# Minibinder variants against bacterial phosphoglycolate phosphatase

The target is a bacterial phosphoglycolate phosphatase.

Target sequence: MYRCLLVDHDDTCVDSTRHIHYPAHCEIIRQMRPGLEPESLDVWFEKNFHPGVFHYYTGELNFSPEEMKEEFSIWRSYTTTRIPGFFPGIVDTLKSFRDAGGLVVVVSHSEEEHILRDYSHGAEGFVPDLVFGWNDDPERRKPHPWPAREALKRLGIAPGEAAVLDDLSPGIEMASQLGIDTLGAGWGHQVSSIRKEMQRRCRKYFTRVEDFRSFLLEK

Starting binder sequence: MLSRSVRRERKAYKRFQEYYERKRAEREARTGSPSFDEADMEGLRRVLRALLADPDADPDELA

In silico complex, binder last:
């Protein structure tokens, strides 16, 4: 069993794109490009995966810098006022991993207070051992190896004793640079192009939380 | 056994959880809604930062 799990938050532990980020996208389009049909949820997942949300709005929809400020304001109103639920089985899996002696570190692009709000609301008393949320310094956020390296240093854990669980490339890139096992979380969407690429890049890829749980807790 | 640094971090997170639950209940009682606004979230961020620096801090003195 691994000694430490470095776990992503959005669309890995909590169902945030479906319930928060996609509704925000639809509202942004409705307000700022009312003649345009917003992307479907699956296409929105693809745009997040490649080329990323910023390039989608600036490169494909020609949002100006001023328009990106408005986009951010709308998006933030959604992330501030809505709390995503945990995927079924995740909280129990994290609790079981800790009960078996495992350590849980959250590494996410979400702000630390939003991560801890979500755990406080929905994780049934579970709190992480360490949290690395958004950092303005790109050298202190994934895909840079620093969050994983810093976490393992503070915990006294070798990279070979840890695994990263993430639904997207930045966590996988972070882990690969340090020789940390890469586990893919594929239960947050059903987009075949993302699944194919993540299967290619991860040591293991799971489309069901139950299969991840069985793998993680296996002797 | 967890290091002292990690035990302090978990204590900070648990105390933040207790503070969060109380403030959410207070907001729902006052406004009829459990949803936080931006000012509420900024207050939560300040409390979290303070608890991470000192898990024994009084969150009501920091808000």
């Amino acid at each position: 069993m691994y000694r430490c799990l470095l776990v992503d938050h959005d669309d890995t532990c909590v169902d945030s794109t479906r319930h928060i980020h996609y509704p925000a996208h639809c509202e942004i389009i409705r307000q700022m490009r009312p003649g345009l049909e917003p992307e479907s949820l699956d296409v929105w997942f693809e745009k997040n995966f490649h080329p990323g949300v910023f390039h989608y709005y600036t490169g494909e929809l020609n949002f100006s810098p001023e328009e990106m400020k408005e986009e951010f304001s709308i998006w933030r109103s959604y992330t501030t006022t809505r709390i995503p639920g945990f995927f079924p089985g995740i909280v129990d899996t994290l609790k079981s991993f800790r009960d078996a002696g495992g350590l849980v570190v959250v590494v996410s692009h979400s702000e630390e207070e939003h991560i801890l709000r979500d755990y406080s609301h929905g994780a049934e008393g579970f709190v992480p051992d360490l949290v690395f949320g958004w950092n303005d310094d790109p050298e202190r956020r994934k895909p840079h190896p620093w969050p994983a390296r810093e976490a393992l240093k503070r915990l006294g854990i070798a990279p070979g004793e840890a695994a990263v669980l993430d639904d997207l490339s930045p966590g996988i890139e972070m882990a690969s640079q340090l020789g940390i096992d890469t586990l893919g979380a594929g239960w947050g969407h059903q987009v075949s192009s993302i699944r194919k690429e993540m299967q290619r890049r991860c040591r293991k890829y799971f489309t069901r939380v139950e299969d991840f749980r069985s793998f993680l807790l296996e002797k | 056994m967890l290091s002292r640094s990690v035990r302090r971090e978990r204590k900070a997170y648990k105390r933040f959880q207790e503070y969060y639950e109380r403030k959410r209940a207070e907001r729902e009682a006052r406004t009829g809604s459990p949803s936080f606004d931006e000012a509420d979230m900024e207050g939560l961020r300040r409390v979290l930062r303070a608890l991470l620096a000192d898990p024994d801090a009084d969150p009501d003195e920091l808000a």

All structures and binding outcomes here are computed predictions; none has been measured.

## 1. Val6 to Ala, Lys14 to Glu, Ser35 to Pro, Ala53 to Arg

With these four binder replacements, predicted affinity is far lower than for the starting design, which is the current lead. The variant cannot be placed reliably on the target. Alanine may weaken the contact Val6 makes with target Leu155, but no single replacement can be blamed.

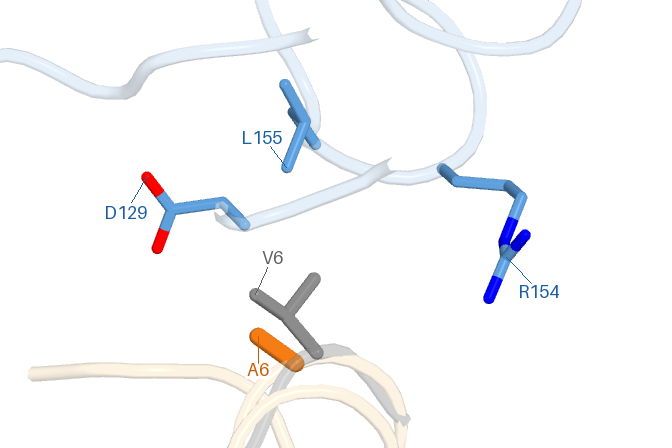
Val6 to Ala overlaid on the lead's pose, with the old side chain gray, the new one orange, and target Asp129, Arg154 and Leu155 blue. Only one of the repeated predictions is pictured each time, with dashes for its possible hydrogen bonds; the text follows the consensus of the predictions, so the two can differ.

## 2. Leu52 to Gly

The predicted effect of glycine at binder position 52 is strongly negative, and no dependable complex forms. Leu52 only grazes target Glu112, so lost contact explains little. Flexible glycine may instead destabilize the binder's second helix.

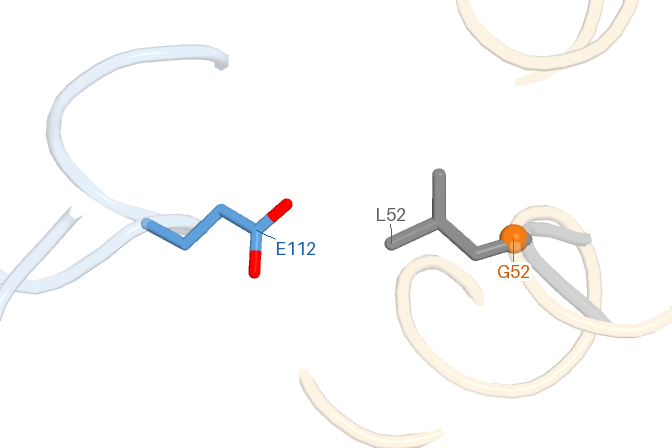
Leu52 to Gly overlaid on the lead's pose, beside target Glu112.

## 3. Leu48 to Met

Methionine at position 48 makes the design less likely to bind, by the model. Both side chains rest against target Glu112, Glu113 and Leu116, so the contacts leave the decline unexplained. Branched leucine may fit this spot more snugly.

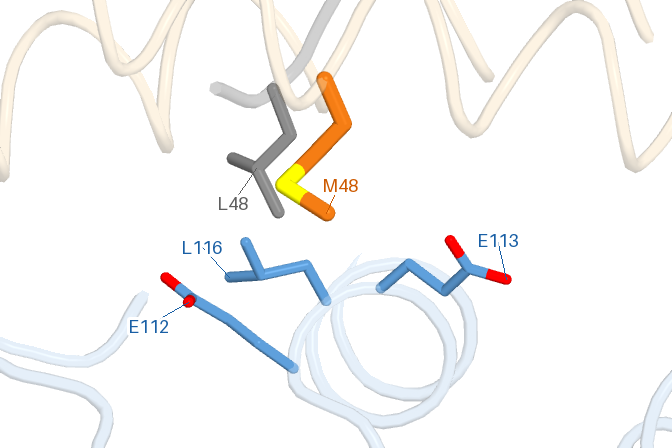
Leu48 to Met, with target Glu112, Glu113 and Leu116.

## 4. Phe16 to Tyr, Glu21 to Thr, Phe36 to Gly, Arg45 to Met

Predicted affinity is essentially unchanged, and the lead stays. Binder Tyr16 still meets target Leu116, and Met45 still meets target Glu113, while positions 21 and 36 had little contact to lose. Some packing disappears elsewhere, possibly offset by a new salt bridge from binder Arg49 to target Glu113.

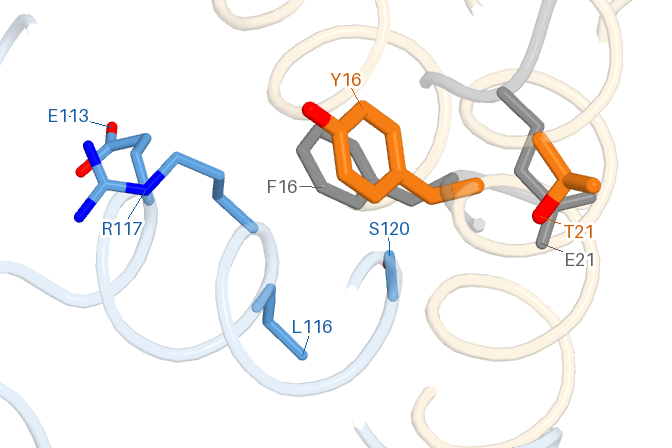
Phe16 to Tyr and Glu21 to Thr, with target Glu113, Leu116, Arg117 and Ser120.

## 5. Arg10 to His, Arg24 to Phe, Ser35 to Gln, Met41 to Tyr

This variant is much less likely to bind, by the model, and its placement is uncertain. In the lead, Arg10 pairs with target Asp129, Arg24 touches target His121, and Met41 lies among target Thr80, Glu113, His114 and Arg117. A rigid tyrosine ring could crowd that last site, although its effect is not isolated.

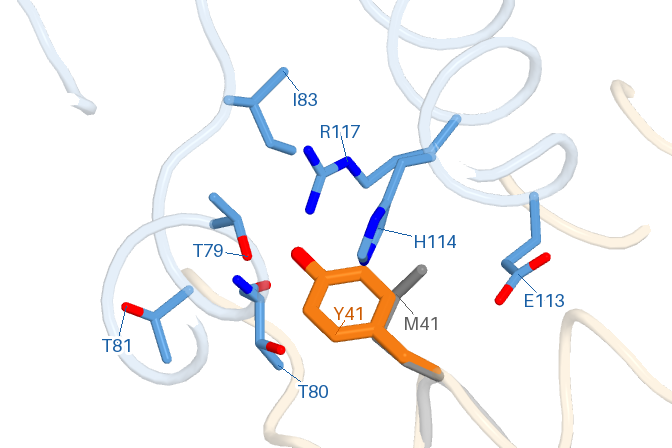
Met41 to Tyr overlaid on the lead's pose, near target Thr80, Glu113, His114 and Arg117.

## 6. Glu9 to Asp, Arg10 to Gln, Ser35 to Leu, Met41 to Lys

Together these replacements have a large negative predicted effect, leaving no trustworthy binding geometry. Binder Lys41 would bring a positive charge near target Arg117, where methionine is neutral. Shortening Glu9 and neutralizing Arg10 also alter side chains that form salt bridges, so the cause is unresolved.

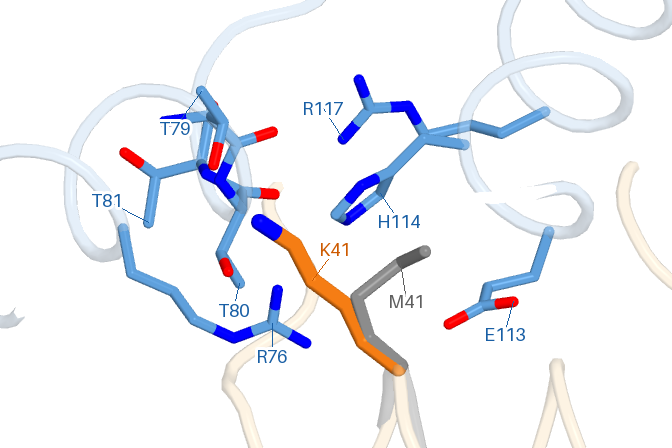
Met41 to Lys overlaid on the lead's pose, near target Arg76, Thr80, Glu113 and Arg117.

## 7. Tyr13 to Met

Predicted affinity is far lower with methionine at position 13. From the binder's first helix, Tyr13 contacts target Leu116, Val127, Pro128, Leu130 and Val131, and hydrogen bonds to the Val131 backbone. Methionine is hydrophobic but has no side-chain hydrogen bond donor, which may be why the variant finds no convincing position.

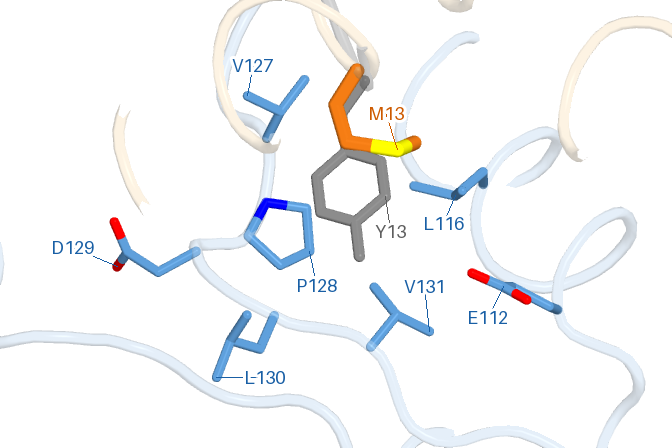
Tyr13 to Met overlaid on the lead's pose, near target Leu116, Val127, Leu130 and Val131.

## 8. Glu9 to Gln

The predicted effect of glutamine at binder position 9 is neutral, and it is not kept. Glu9 forms a salt bridge with target Arg154 but also lies near the like charge of target Glu112. Gln9 gives up both and leans on target Leu130, so the lost attraction and relieved repulsion may cancel.

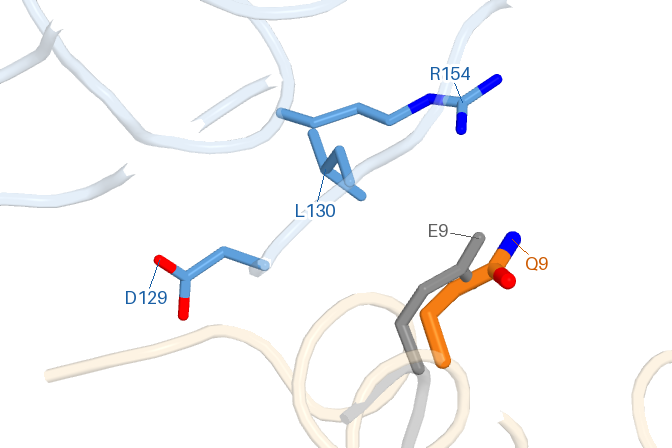
Glu9 to Gln, with target Asp129, Leu130 and Arg154.

## 9. Arg10 to Asp

Reversing the charge at position 10 leaves the design far less likely to bind, by the model, with no reliable pose. Binder Arg10 pairs with target Asp129, despite the nearby positive charge of target Arg98. Aspartate would set one acid against another, and that repulsion is a plausible cause.

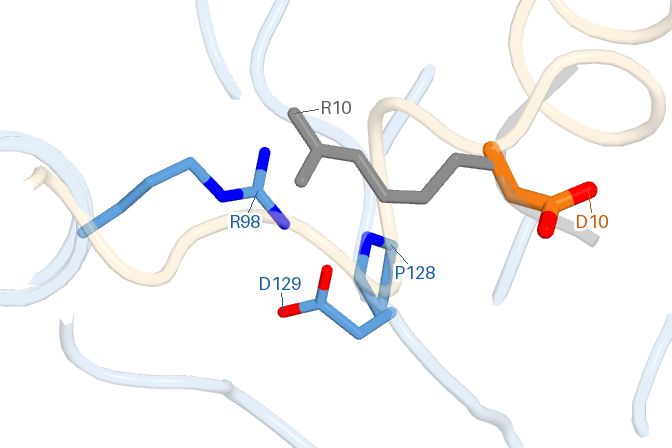
Arg10 to Asp overlaid on the lead's pose, near target Arg98, Pro128 and Asp129.

## 10. Ser35 to Glu, Glu38 to Asp, Leu48 to His, Leu52 to Trp

For this combination, predicted affinity is much lower. Binder His48 retains leucine's neighbors and adds a hydrogen bond to target Glu113, while Trp52 reaches target Leu116. Positions 35 and 38 remain peripheral. These contacts do not account for the loss, although burying polar histidine may carry a cost.

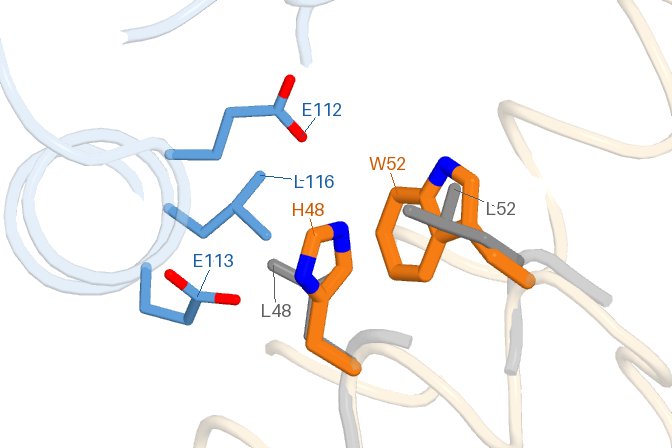
Leu48 to His and Leu52 to Trp, with target Glu112, Glu113 and Leu116.

## 11. Val6 to Lys, Glu9 to Trp, Asp37 to Gln, Leu48 to Val

The predicted effect is sharply negative, and the complex is poorly defined. Binder Lys6 puts a charge where valine meets target Leu155, bulky Trp9 removes the salt bridge to target Arg154, and Val48 has less reach toward target Leu116. Any of these could contribute.

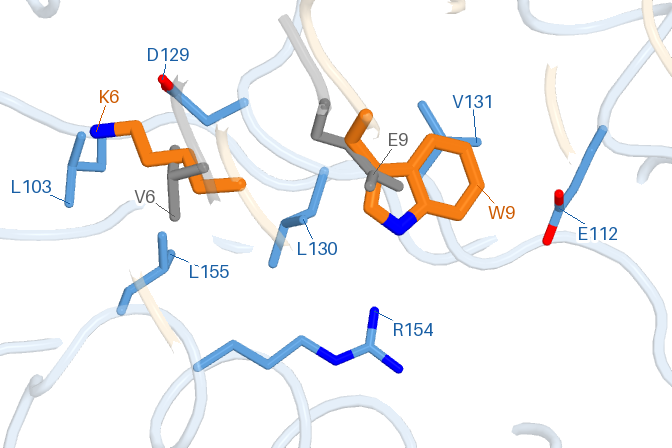
Glu9 to Trp and Val6 to Lys, with target Glu112, Leu130, Arg154 and Leu155.

## 12. Leu2 to Gln, Glu21 to Arg, Arg24 to Gln, Leu48 to Trp

By the model, this variant is much less likely to bind, and no clear arrangement emerges. Tryptophan may be too large for the space binder Leu48 occupies, and polar Gln2 may suit target Leu103 less well than leucine does. Neither replacement is tested alone.

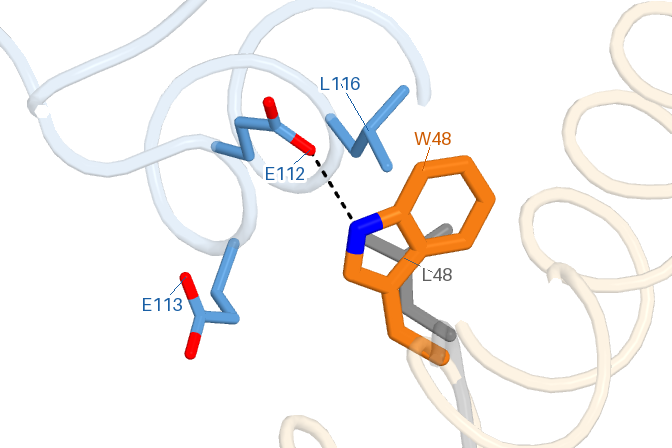
Leu48 to Trp, with target Glu112, Glu113 and Leu116.

## 13. Gln17 to Met

Predicted affinity is higher with methionine at position 17, and this variant becomes the current lead. In the binder's first helix, Gln17 touches target Ser120, Gly125 and Val127. Met17 keeps Ser120 and Val127 and trades Gly125 for target Leu116 and Tyr119, while binder Phe16 gains contact with target Glu113. A nonpolar side chain probably matches this largely hydrophobic patch better than an amide does.

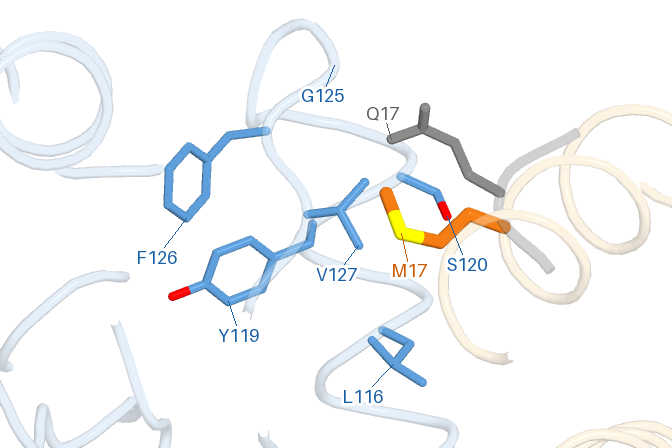
Gln17 to Met, with target Leu116, Tyr119, Ser120 and Val127.

## 14. Glu9 to Leu, Tyr13 to Arg, Glu21 to Ala, Glu38 to Val

The predicted effect is positive, and all four replacements join Met17 in the current lead. Binder Arg13 preserves tyrosine's contacts with target Leu116 and Val131, including the backbone hydrogen bond. It loses target Val127 and Leu130 but adds a salt bridge to target Glu112.

Binder Leu9 gives up the salt bridge to target Arg154, Ala21 remains marginal, and Val38 keeps contact with target Thr80. The new charge pair is an appealing explanation, but the gain can only be assigned to the set.

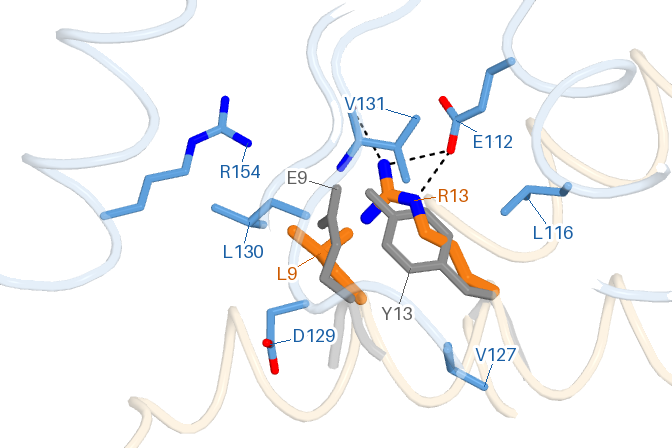
Tyr13 to Arg and Glu9 to Leu, with target Glu112, Leu116, Val131 and Arg154.

## 15. Val6 to Glu, Arg13 to Lys, Met17 to Gln, Arg45 to Ile

Against the new lead, predicted affinity is far lower, with no credible docking. Binder Gln17 undoes a favorable replacement, and Ile45 cannot form the salt bridge that Arg45 now makes with target Glu113. Lys13 may not reproduce arginine's hydrogen bonding, and Glu6 places a charge by target Leu155. Their separate shares are unknown.

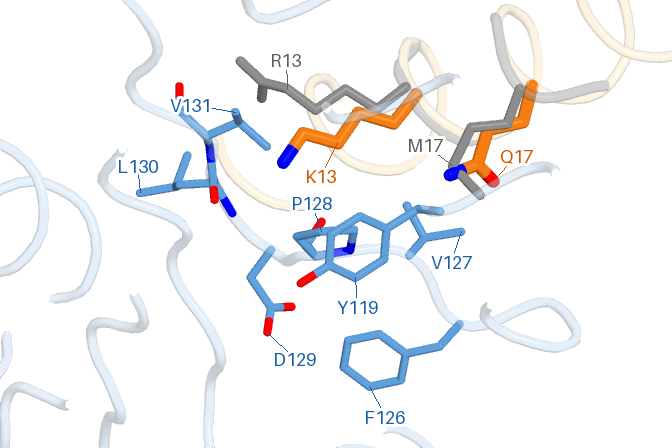
Arg13 to Lys and Met17 to Gln overlaid on the lead's pose, near target Tyr119, Val127 and Val131.

## 16. Lys14 to Arg, Met17 to Gln, Ser35 to Gly, Arg45 to Lys

These replacements make the design far less likely to bind, by the model. Binder Gln17 gains a hydrogen bond to the backbone of target Phe126 but loses target Leu116 and Val127. Lys45 shifts the salt bridge from target Glu113 to Glu111, while Arg14 still meets target Val127. Lost hydrophobic packing at position 17 fits variant 13, but may be only part of the cause.

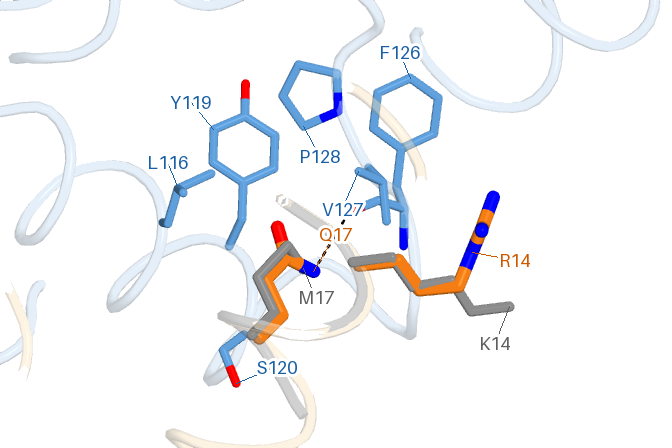
Met17 to Gln and Lys14 to Arg, with target Leu116, Tyr119, Phe126 and Val127.

## 17. Arg10 to Ala

Alanine at position 10 leaves predicted affinity about level, and the lead keeps arginine. Binder Ala10 loses the salt bridge to target Asp129 and only brushes the surface, but it also avoids the like charge of target Arg98. The bridge appears dispensable here, suggesting that variant 9 suffers mainly from the added acid.

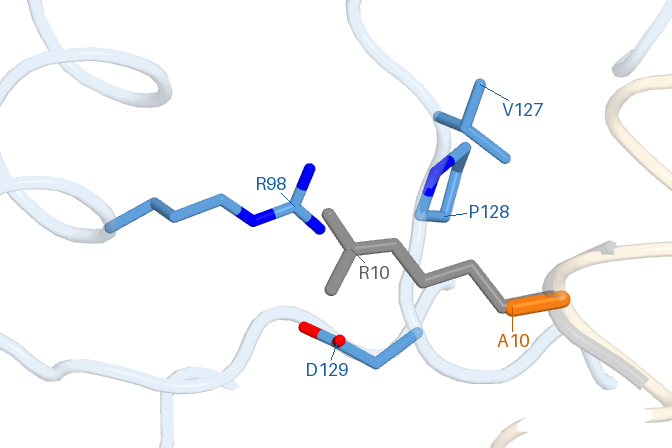
Arg10 to Ala, with target Arg98, Val127, Pro128 and Asp129.

## 18. Arg45 to Leu

Leucine at position 45 has a strongly negative predicted effect, and the binder's placement becomes unreliable. Although close to target Arg76, binder Arg45 both packs against and pairs with target Glu113. Losing that pairing may be the cause. Methionine is tolerated here in variant 4, but in a different background where binder Arg49 supplies a bridge to the same glutamate.

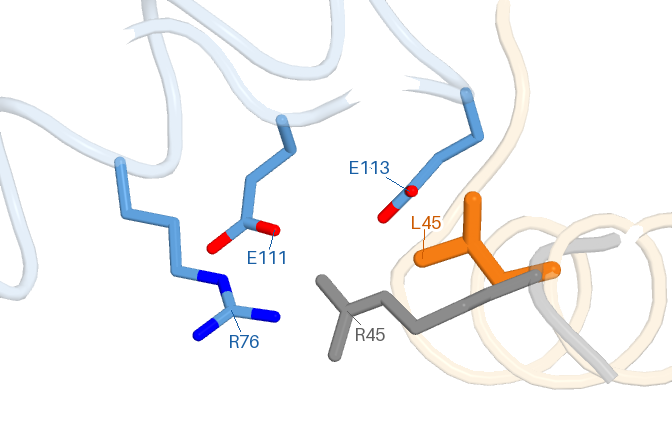
Arg45 to Leu overlaid on the lead's pose, near target Arg76, Glu111 and Glu113.

## The resulting design and what the predictions favor

Variant 14 is the best overall, with a confidently modelled interface and far higher predicted affinity than the start. It carries Glu9 to Leu, Tyr13 to Arg, Gln17 to Met, Glu21 to Ala and Glu38 to Val.

Final binder sequence: MLSRSVRRLRKARKRFMEYYARKRAEREARTGSPSFDVADMEGLRRVLRALLADPDADPDELA

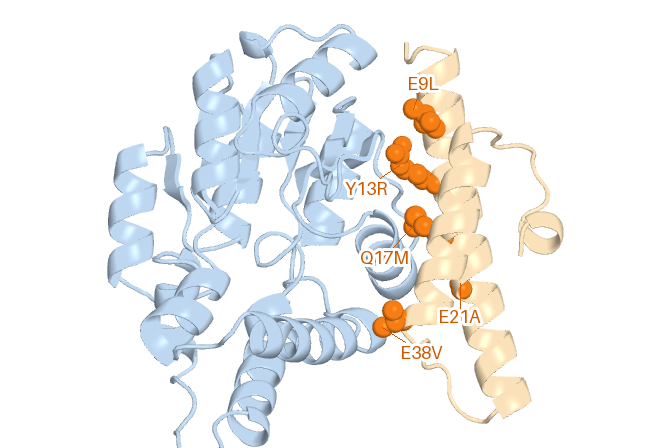
The final complex, with the target pale blue, the binder pale orange and side chains that differ from the start as orange spheres.

The predictions favor a binder that surrounds target Leu116 using positions 13, 16, 17 and 48. Position 17 does better with nonpolar methionine than with glutamine, the only gain traced to one replacement. Position 13 appears to need a long side chain that both packs and hydrogen bonds to the backbone of target Val131, as tyrosine and arginine do. Position 16 accepts either phenylalanine or tyrosine, and leucine is the best residue tried at 48.

Around this center, the predictions favor binder arginines at 13 and 45, facing target Glu112 and Glu113. The salt bridges from binder positions 9 and 10 appear optional. Val6 and Met41 are reasonable to retain, although they are only replaced in combinations. The clearest changes to avoid are an acid at 10 facing target Asp129, methionine at 13, leucine at 45 and glycine within the helix at 52.